Designing a helical minibinder against a HicB-like antitoxin

The feature that stands out at this site is a tryptophan on a strand of the target, a broad, greasy surface next to a second tryptophan on a helix. Around them lie a loop with a proline and an aspartate, and a helix end rich in acidic side chains. The target is a HicB-like antitoxin domain from a toxin-antitoxin system, a family whose members typically neutralize a partner toxin.

Target sequence: MKLTWKRKQGLYQSGENLYLGAWIVGSVGWSPTSRSGQNYEVCCHLPGIRDHLPWSDSQDEAKRTLEKAVQHWLSKIDGEAS

In this numbering the strand tryptophan is Trp23 and the helix one is Trp73. The loop holds Pro47 and Asp51, and the acidic helix end holds Asp78, with Glu80 just beyond it. The binder is a small protein of 69 residues, built from helices.

Starting design: SNERMFRMVKFFAKEAIEYAKQPGQKRDAERALTASKNMLKQLKEASPDKEGIKIAEKAVKEAKKAVNN

Modelled complex:
Amino acid sequence: MKLTWKRKQGLYQSGENLYLGAWIVGSVGWSPTSRSGQNYEVCCHLPGIRDHLPWSDSQDEAKRTLEKAVQHWLSKIDGEAS
Amino acid sequence: SNERMFRMVKFFAKEAIEYAKQPGQKRDAERALTASKNMLKQLKEASPDKEGIKIAEKAVKEAKKAVNN
Repeated sequence: MKLTWKRKQGLYQSGENLYLGAWIVGSVGWSPTSRSGQNYEVCCHLPGIRDHLPWSDSQDEAKRTLEKAVQHWLSKIDGEAS
Repeated sequence: SNERMFRMVKFFAKEAIEYAKQPGQKRDAERALTASKNMLKQLKEASPDKEGIKIAEKAVKEAKKAVNN
């Protein structure tokens, strides 16, 4: 089971979803309601992680933030990343 | 892998029960229950192991009871 990025689909959708198999575990995207200078929102649906991770200045940085959080969480399950 | 999915279902179900026991942790209990249900759905679609699926279903059912207390 691998982490996979896919562009969001549908109305009002921008950014990318992070999939763990078929489950969307989080997303990143540009938001006009952000704080100054950091417009890329990072959302994670895993338990024990804050509803919103720190915002980022780029989509690539936001994706790295979410992947790091998810991979850290996954390491608790099996002690390895595979 | 199907083994990893099975472990994830059980882990999320256990987390849901543990969060449900703590005052003020209902949000994380509900998120853990949702994650366990989503992983169970994927496990059922991918795994031929019917006994493993029954064990996972039981874990999610117990977690649902705990969260919906």

No binding has been measured here; the structures and the outcomes are all computed. For the starting design, the modeling does not settle on a reliable placement against the target, so its contacts cannot be read. It serves as the first baseline.

The first design has glycine in place of Ala35, in the binder's second helix. The modeled complex suggests that this mutation, versus the baseline, tightens binding to the target. With no trustworthy contacts beforehand, only the new state can be described: Gly35 lies close to the target's Trp23 and makes just slight contact with it. A likely reason is size, since glycine leaves the most room beside a bulky ring. This design becomes the baseline.

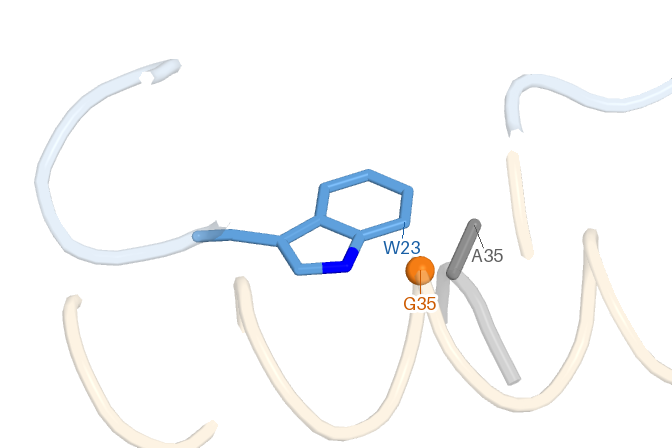
Glycine in place of Ala35, near the target's Trp23; the old side chain is gray, the new one orange and the target's residues blue. Dashes in these pictures mark polar contacts in a single prediction; a bond that most other predictions lack is treated as absent in the text.

The next design puts histidine in place of Arg27, in helix 2. The effect of the mutation on predicted binding, judged against the baseline, is neutral. Arg27 forms a salt bridge with the target's Asp51, and His27 keeps no lasting contact. Nearby, the binder's Arg31 picks up a hydrogen bond to the backbone of the target's Leu46, which may offset part of the loss. The baseline stays.

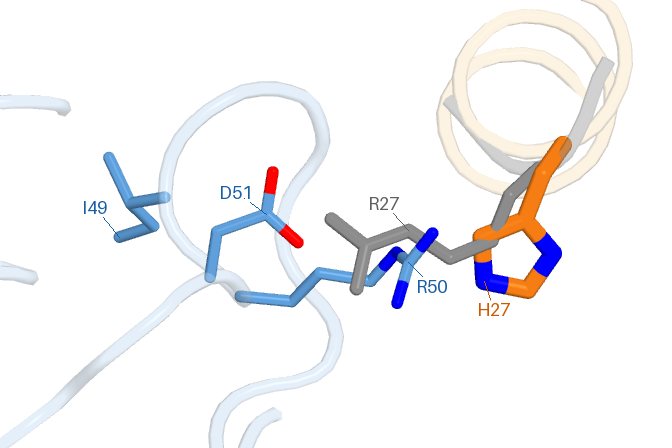
Histidine in place of Arg27, with the target's Ile49, Arg50 and Asp51.

Another design carries lysine in place of Arg31, one helical turn further along. Predicted affinity class for this mutation: unaltered. Arg31 packs against the target's His45 and Pro47 and hydrogen-bonds to the backbone of Cys44. Lys31 keeps that packing, adds Leu46, bonds to the backbone of Leu46 and Ile49, and forms a salt bridge with Asp51. Meanwhile the binder's Asp28 and Thr34 lose their packing on Pro47 and Trp23, which probably balances the gain. The baseline is unchanged.

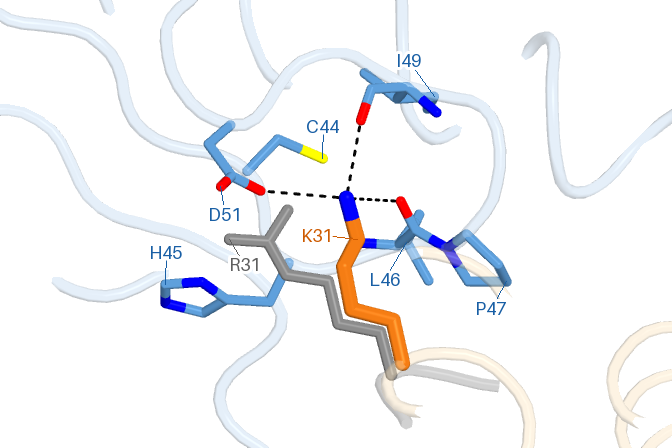
Lysine in place of Arg31, with the target's Cys44, His45, Leu46, Pro47, Ile49 and Asp51.

Now three mutations in helix 2 come together: glutamate in place of Arg27, histidine in place of Asn38 and serine in place of Ala46. Together they appear to have no effect on predicted binding to the target. Glu27 swaps a salt bridge for a negative charge close to the target's Asp51, which should be unfavorable. His38 still packs on Trp23, as Asn38 does, and position 46 touches nothing before or after. The contacts do not explain why the charge clash goes unpunished. The baseline remains in place.

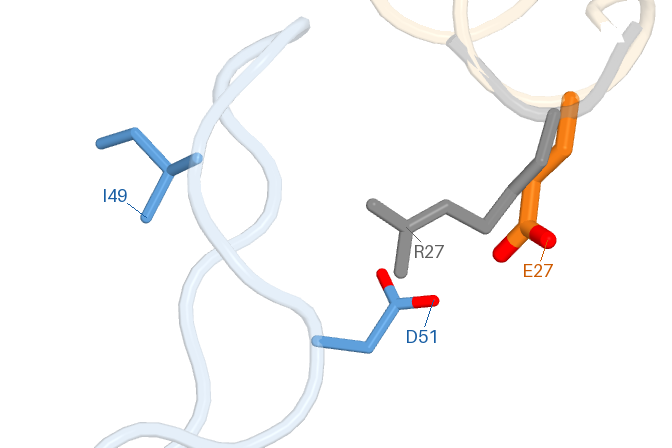
Glutamate in place of Arg27, with the target's Ile49 and Asp51.

The following design changes helix 1 at three places: histidine in place of Arg7, methionine in place of Phe12 and methionine in place of Tyr19. With these mutations applied, predicted binding to the target is presumably maintained. Arg7 gives up its salt bridge with the target's Asp78, while His7 packs on Ile77 and Ala81 and bonds to the backbone of Ile77. Met12 still covers Trp23 and Trp73 but leaves Leu46 and Pro47, and Met19 makes only light contact with Pro47 and Gly48. Methionine is large and greasy, which may be why these swaps are tolerated. The baseline holds.

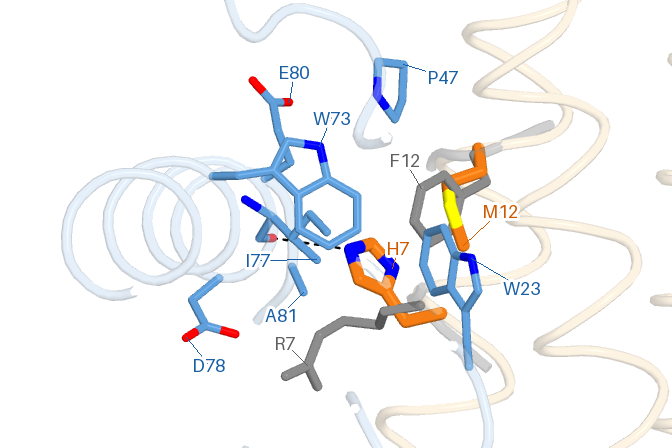
Methionine in place of Phe12 and histidine in place of Arg7, with the target's Trp23, Pro47, Trp73, Ile77, Asp78, Glu80 and Ala81.

Next comes glutamine in place of Lys37, in helix 2. Think of it as a neutral mutation for predicted binding. Neither side chain has a lasting contact with the target, so the lost positive charge probably has nothing nearby to miss. The baseline does not move.

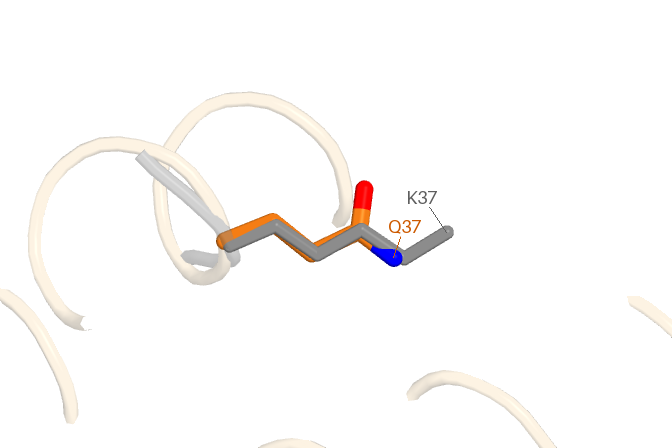
Glutamine in place of Lys37; no target residue is close enough to be drawn.

Three mutations now arrive together: lysine in place of Glu15 in helix 1, and lysine in place of Arg31 with glycine in place of Ala32 in helix 2. The modeled complex suggests that the set, versus the baseline, tightens binding to the target by a large margin. Lys31 again packs along His45, Leu46 and Pro47 and pairs with the target's Asp51. Glu15 and Ala32 give up modest contacts, and the binder's Tyr19 and Gln42 gain packing on Gly48 and Met1. Lysine at 31 was neutral alone on this same baseline, so the gain probably needs one or both of the other changes, though which one cannot be told. All three are carried forward in the new baseline.

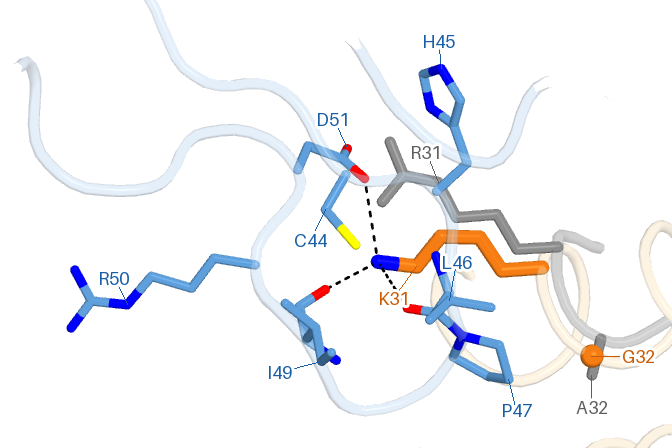
Lysine in place of Arg31 and glycine in place of Ala32, with the target's Cys44, His45, Leu46, Pro47, Ile49, Arg50 and Asp51.

Helix 1 is altered again, with tyrosine in place of Arg4, threonine in place of Arg7 and tyrosine in place of Phe12. The effect of these mutations on predicted binding, judged against the baseline, is a large reduction. In the baseline, Arg4 and Arg7 form salt bridges with the target's Asp78, and Phe12 packs among Trp23, Leu46, Pro47 and Trp73. The variant has no dependable placement, so its contacts cannot be compared. Losing two positive charges opposite an aspartate may contribute, but the set does not show which mutation matters. The baseline stays.

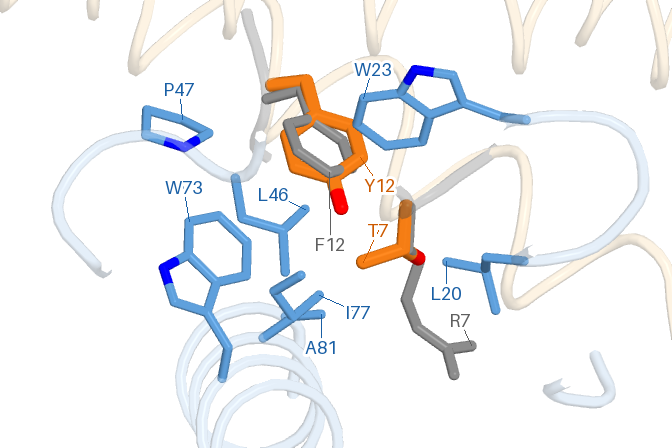
Tyrosine in place of Phe12 and threonine in place of Arg7, with the target's Leu20, Trp23, Leu46, Pro47, Trp73, Ile77 and Ala81.

Another design has glycine in place of Met8, in helix 1. Predicted affinity class for this mutation: compromised, and heavily so. Met8 packs on the target's Ile77; Gly8 hardly reaches it. The binder's Met39 also leaves Trp23, and Gln42 loses both its packing on Met1 and its hydrogen bond to the backbone of Ala22. Removing a large greasy side chain probably leaves a gap that the neighbors do not fill. The baseline is kept.

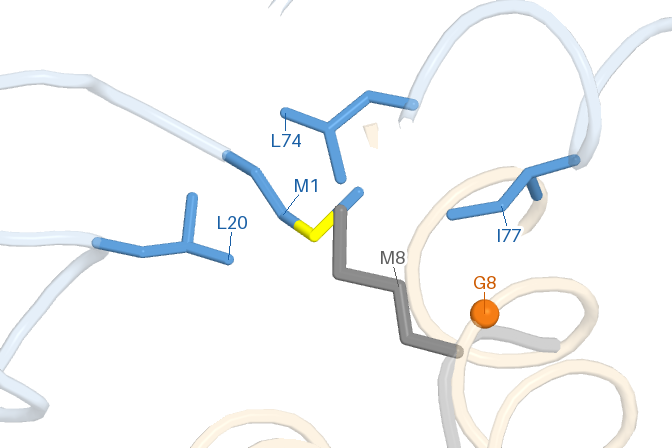
Glycine in place of Met8, with the target's Met1, Leu20, Leu74 and Ile77.

Position 35 returns with tyrosine in place of Gly35. The mutation appears to impair predicted binding to the target severely. Gly35 sits lightly against Trp23, while the tyrosine variant has no reliable placement. A bulky ring where only glycine's bare backbone fitted is probably too large. The baseline is unchanged.

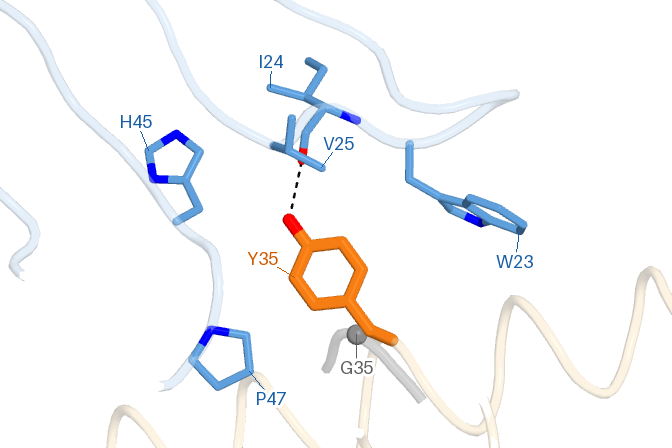
Tyrosine in place of Gly35, with the target's Trp23, Ile24, Val25, His45 and Pro47.

The next design tests tyrosine in place of Phe12 on its own. With this mutation applied, predicted binding to the target is presumably much reduced. Phe12 packs against Trp23, Leu46, Pro47 and Trp73, and the variant again lacks a trustworthy placement. Tyrosine differs from phenylalanine by one hydroxyl group, so a polar group in greasy surroundings is the likely problem. This mutation alone is enough to spoil the prediction, so the earlier set containing it says little about Arg4 or Arg7. The baseline stays.

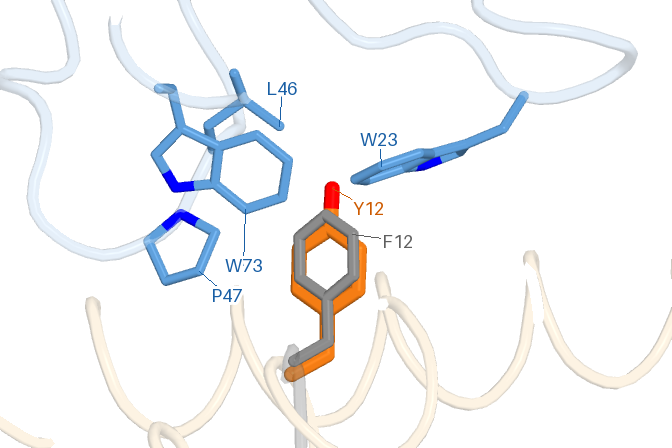
Tyrosine in place of Phe12, with the target's Trp23, Leu46, Pro47 and Trp73.

Three changes in helix 2 follow: isoleucine in place of Lys31, aspartate in place of Gly32 and valine in place of Asn38. Think of them together as a severe downgrade to predicted binding. Lys31 pairs with the target's Asp51 and packs along His45, Leu46 and Pro47, Gly32 lies near Pro47, and Asn38 packs on Trp23. The variant has no dependable placement. Isoleucine cannot pair with Asp51, which may be part of the reason, but the three effects cannot be separated. The baseline holds.

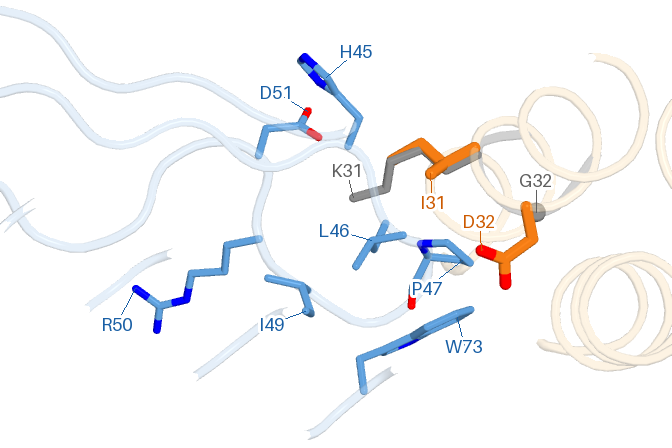
Isoleucine in place of Lys31 and aspartate in place of Gly32, laid onto the earlier design's pose, with the target's His45, Leu46, Pro47, Ile49, Arg50, Asp51 and Trp73.

Histidine in place of Arg27 now appears on the current baseline. The modeled complex suggests that the mutation, versus the baseline, tightens binding to the target. Arg27 has a salt bridge with Asp51; His27 instead hydrogen-bonds to that aspartate and packs on it. The same mutation was neutral earlier, when His27 made no lasting contact, so its value seems to depend on its surroundings. This design becomes the baseline.

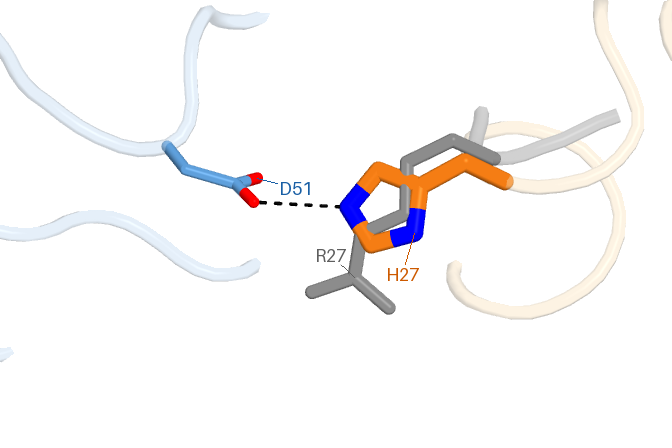
Histidine in place of Arg27, with the target's Asp51.

The design after it combines glutamine in place of Lys37, phenylalanine in place of Leu43 and lysine in place of Gly52, the last of these in helix 3. The effect of the mutations on predicted binding, judged against the baseline, is neutral. None of the positions touches the target before or after, which fits the result. The baseline remains.

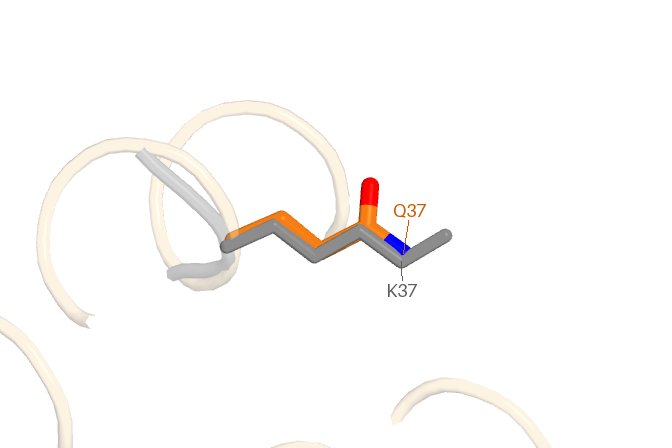
Glutamine in place of Lys37; no target residue is close enough to be drawn.

Glutamine in place of Lys37 is then tried alone. Predicted affinity class for this mutation: unaltered. Position 37 stays out of the target's reach with either side chain, as it did on the older baseline. The baseline does not change.

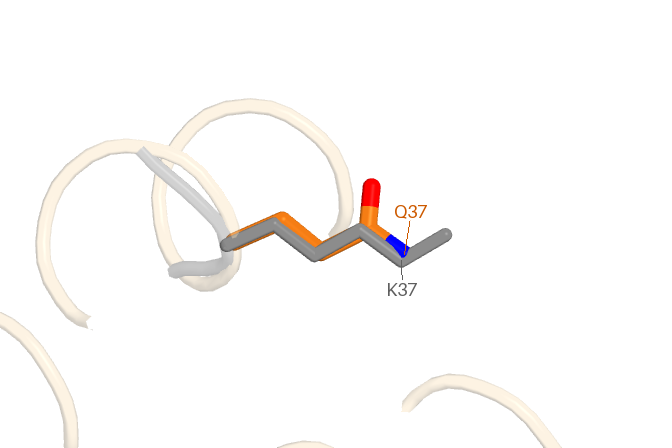
Glutamine in place of Lys37, with no target residue close enough to be drawn.

Another design has serine in place of Tyr19, near the end of helix 1. The mutation appears to impair predicted binding to the target severely. Tyr19 packs on Pro47 and Gly48, and Ser19 reaches neither. The binder's Asp28 gains packing on Pro47, but Gln42 loses Met1. Serine is probably too small and polar to replace the ring. The baseline stays.

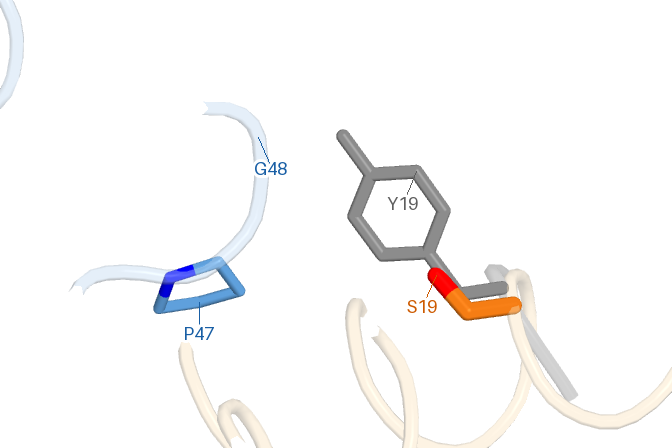
Serine in place of Tyr19, with the target's Pro47 and Gly48.

Lysine in place of Gly52, in helix 3, is also tried alone. With this mutation applied, predicted binding to the target is presumably maintained. Neither residue contacts the target, so the added charge likely has no partner there. The baseline is kept.

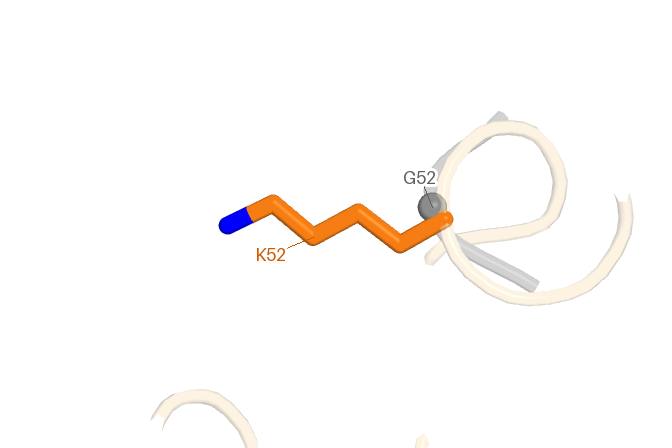
Lysine in place of Gly52; no target residue is close enough to be drawn.

A further design places leucine in place of Gln42, in helix 2. Think of it as a plain downgrade to predicted binding. Gln42 packs on the target's Met1, Gly21 and Ala22 and hydrogen-bonds to the backbone of Leu20 and Ala22. Leu42 keeps the packing on Met1 and Gly21 but cannot make those bonds, which probably accounts for the loss. The baseline stands.

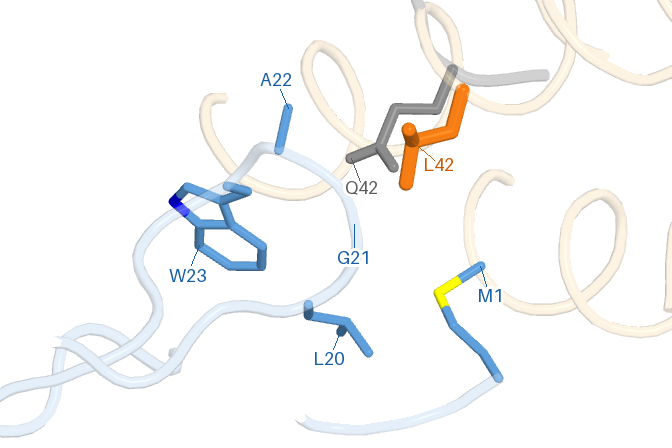
Leucine in place of Gln42, with the target's Met1, Leu20, Gly21, Ala22 and Trp23.

The best design overall is therefore the one that brought histidine to position 27, together with Lys15, Lys31, Gly32 and Gly35. Its predicted binding is far better than the start's, and its modeled placement is now well defined.

Final design: SNERMFRMVKFFAKKAIEYAKQPGQKHDAEKGLTGSKNMLKQLKEASPDKEGIKIAEKAVKEAKKAVNN

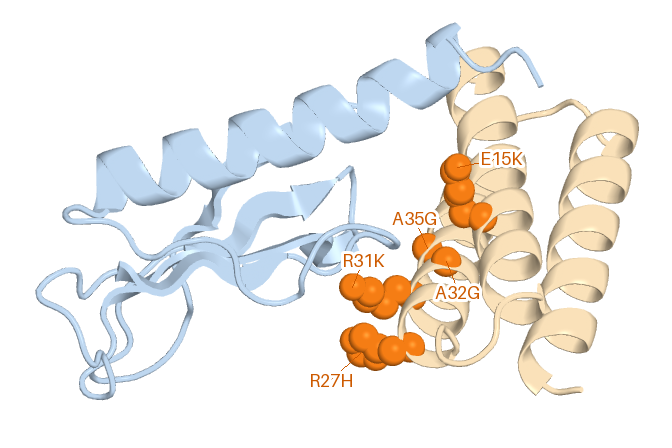
The whole final complex, with the target in pale blue, the binder in pale orange and the side chains that differ from the start as orange spheres.

What does this target want from a binder? The predictions favor a greasy ridge on helix 1. Phe12 belongs between the two tryptophans, where tyrosine is costly, though methionine passed within a neutral set on an early baseline. Met8 needs its bulk against Ile77. Tyr19 should keep a large side chain over Pro47 and Gly48: serine fails, while methionine was tolerated in that same early set.

Around this ridge, charge should complement the target. Arg4 and Arg7 face Asp78, and Lys14 faces Glu80, although no design isolates their worth. On helix 2, Lys31 suits Asp51 and the loop beside it, but it brought no gain alone, and isoleucine there was tested only within a failing set. His27 helps on the later baseline, not the earlier one.

Elsewhere on helix 2, Gln42 should stay polar to hold the exposed backbone of the strand, and position 35 should stay tiny, with glycine favored over alanine and tyrosine to be avoided. Gly32 belongs to a successful set, but its own share is unknown. Positions 37 and 52 lie away from the target and look free to change, so they are poor places to seek affinity.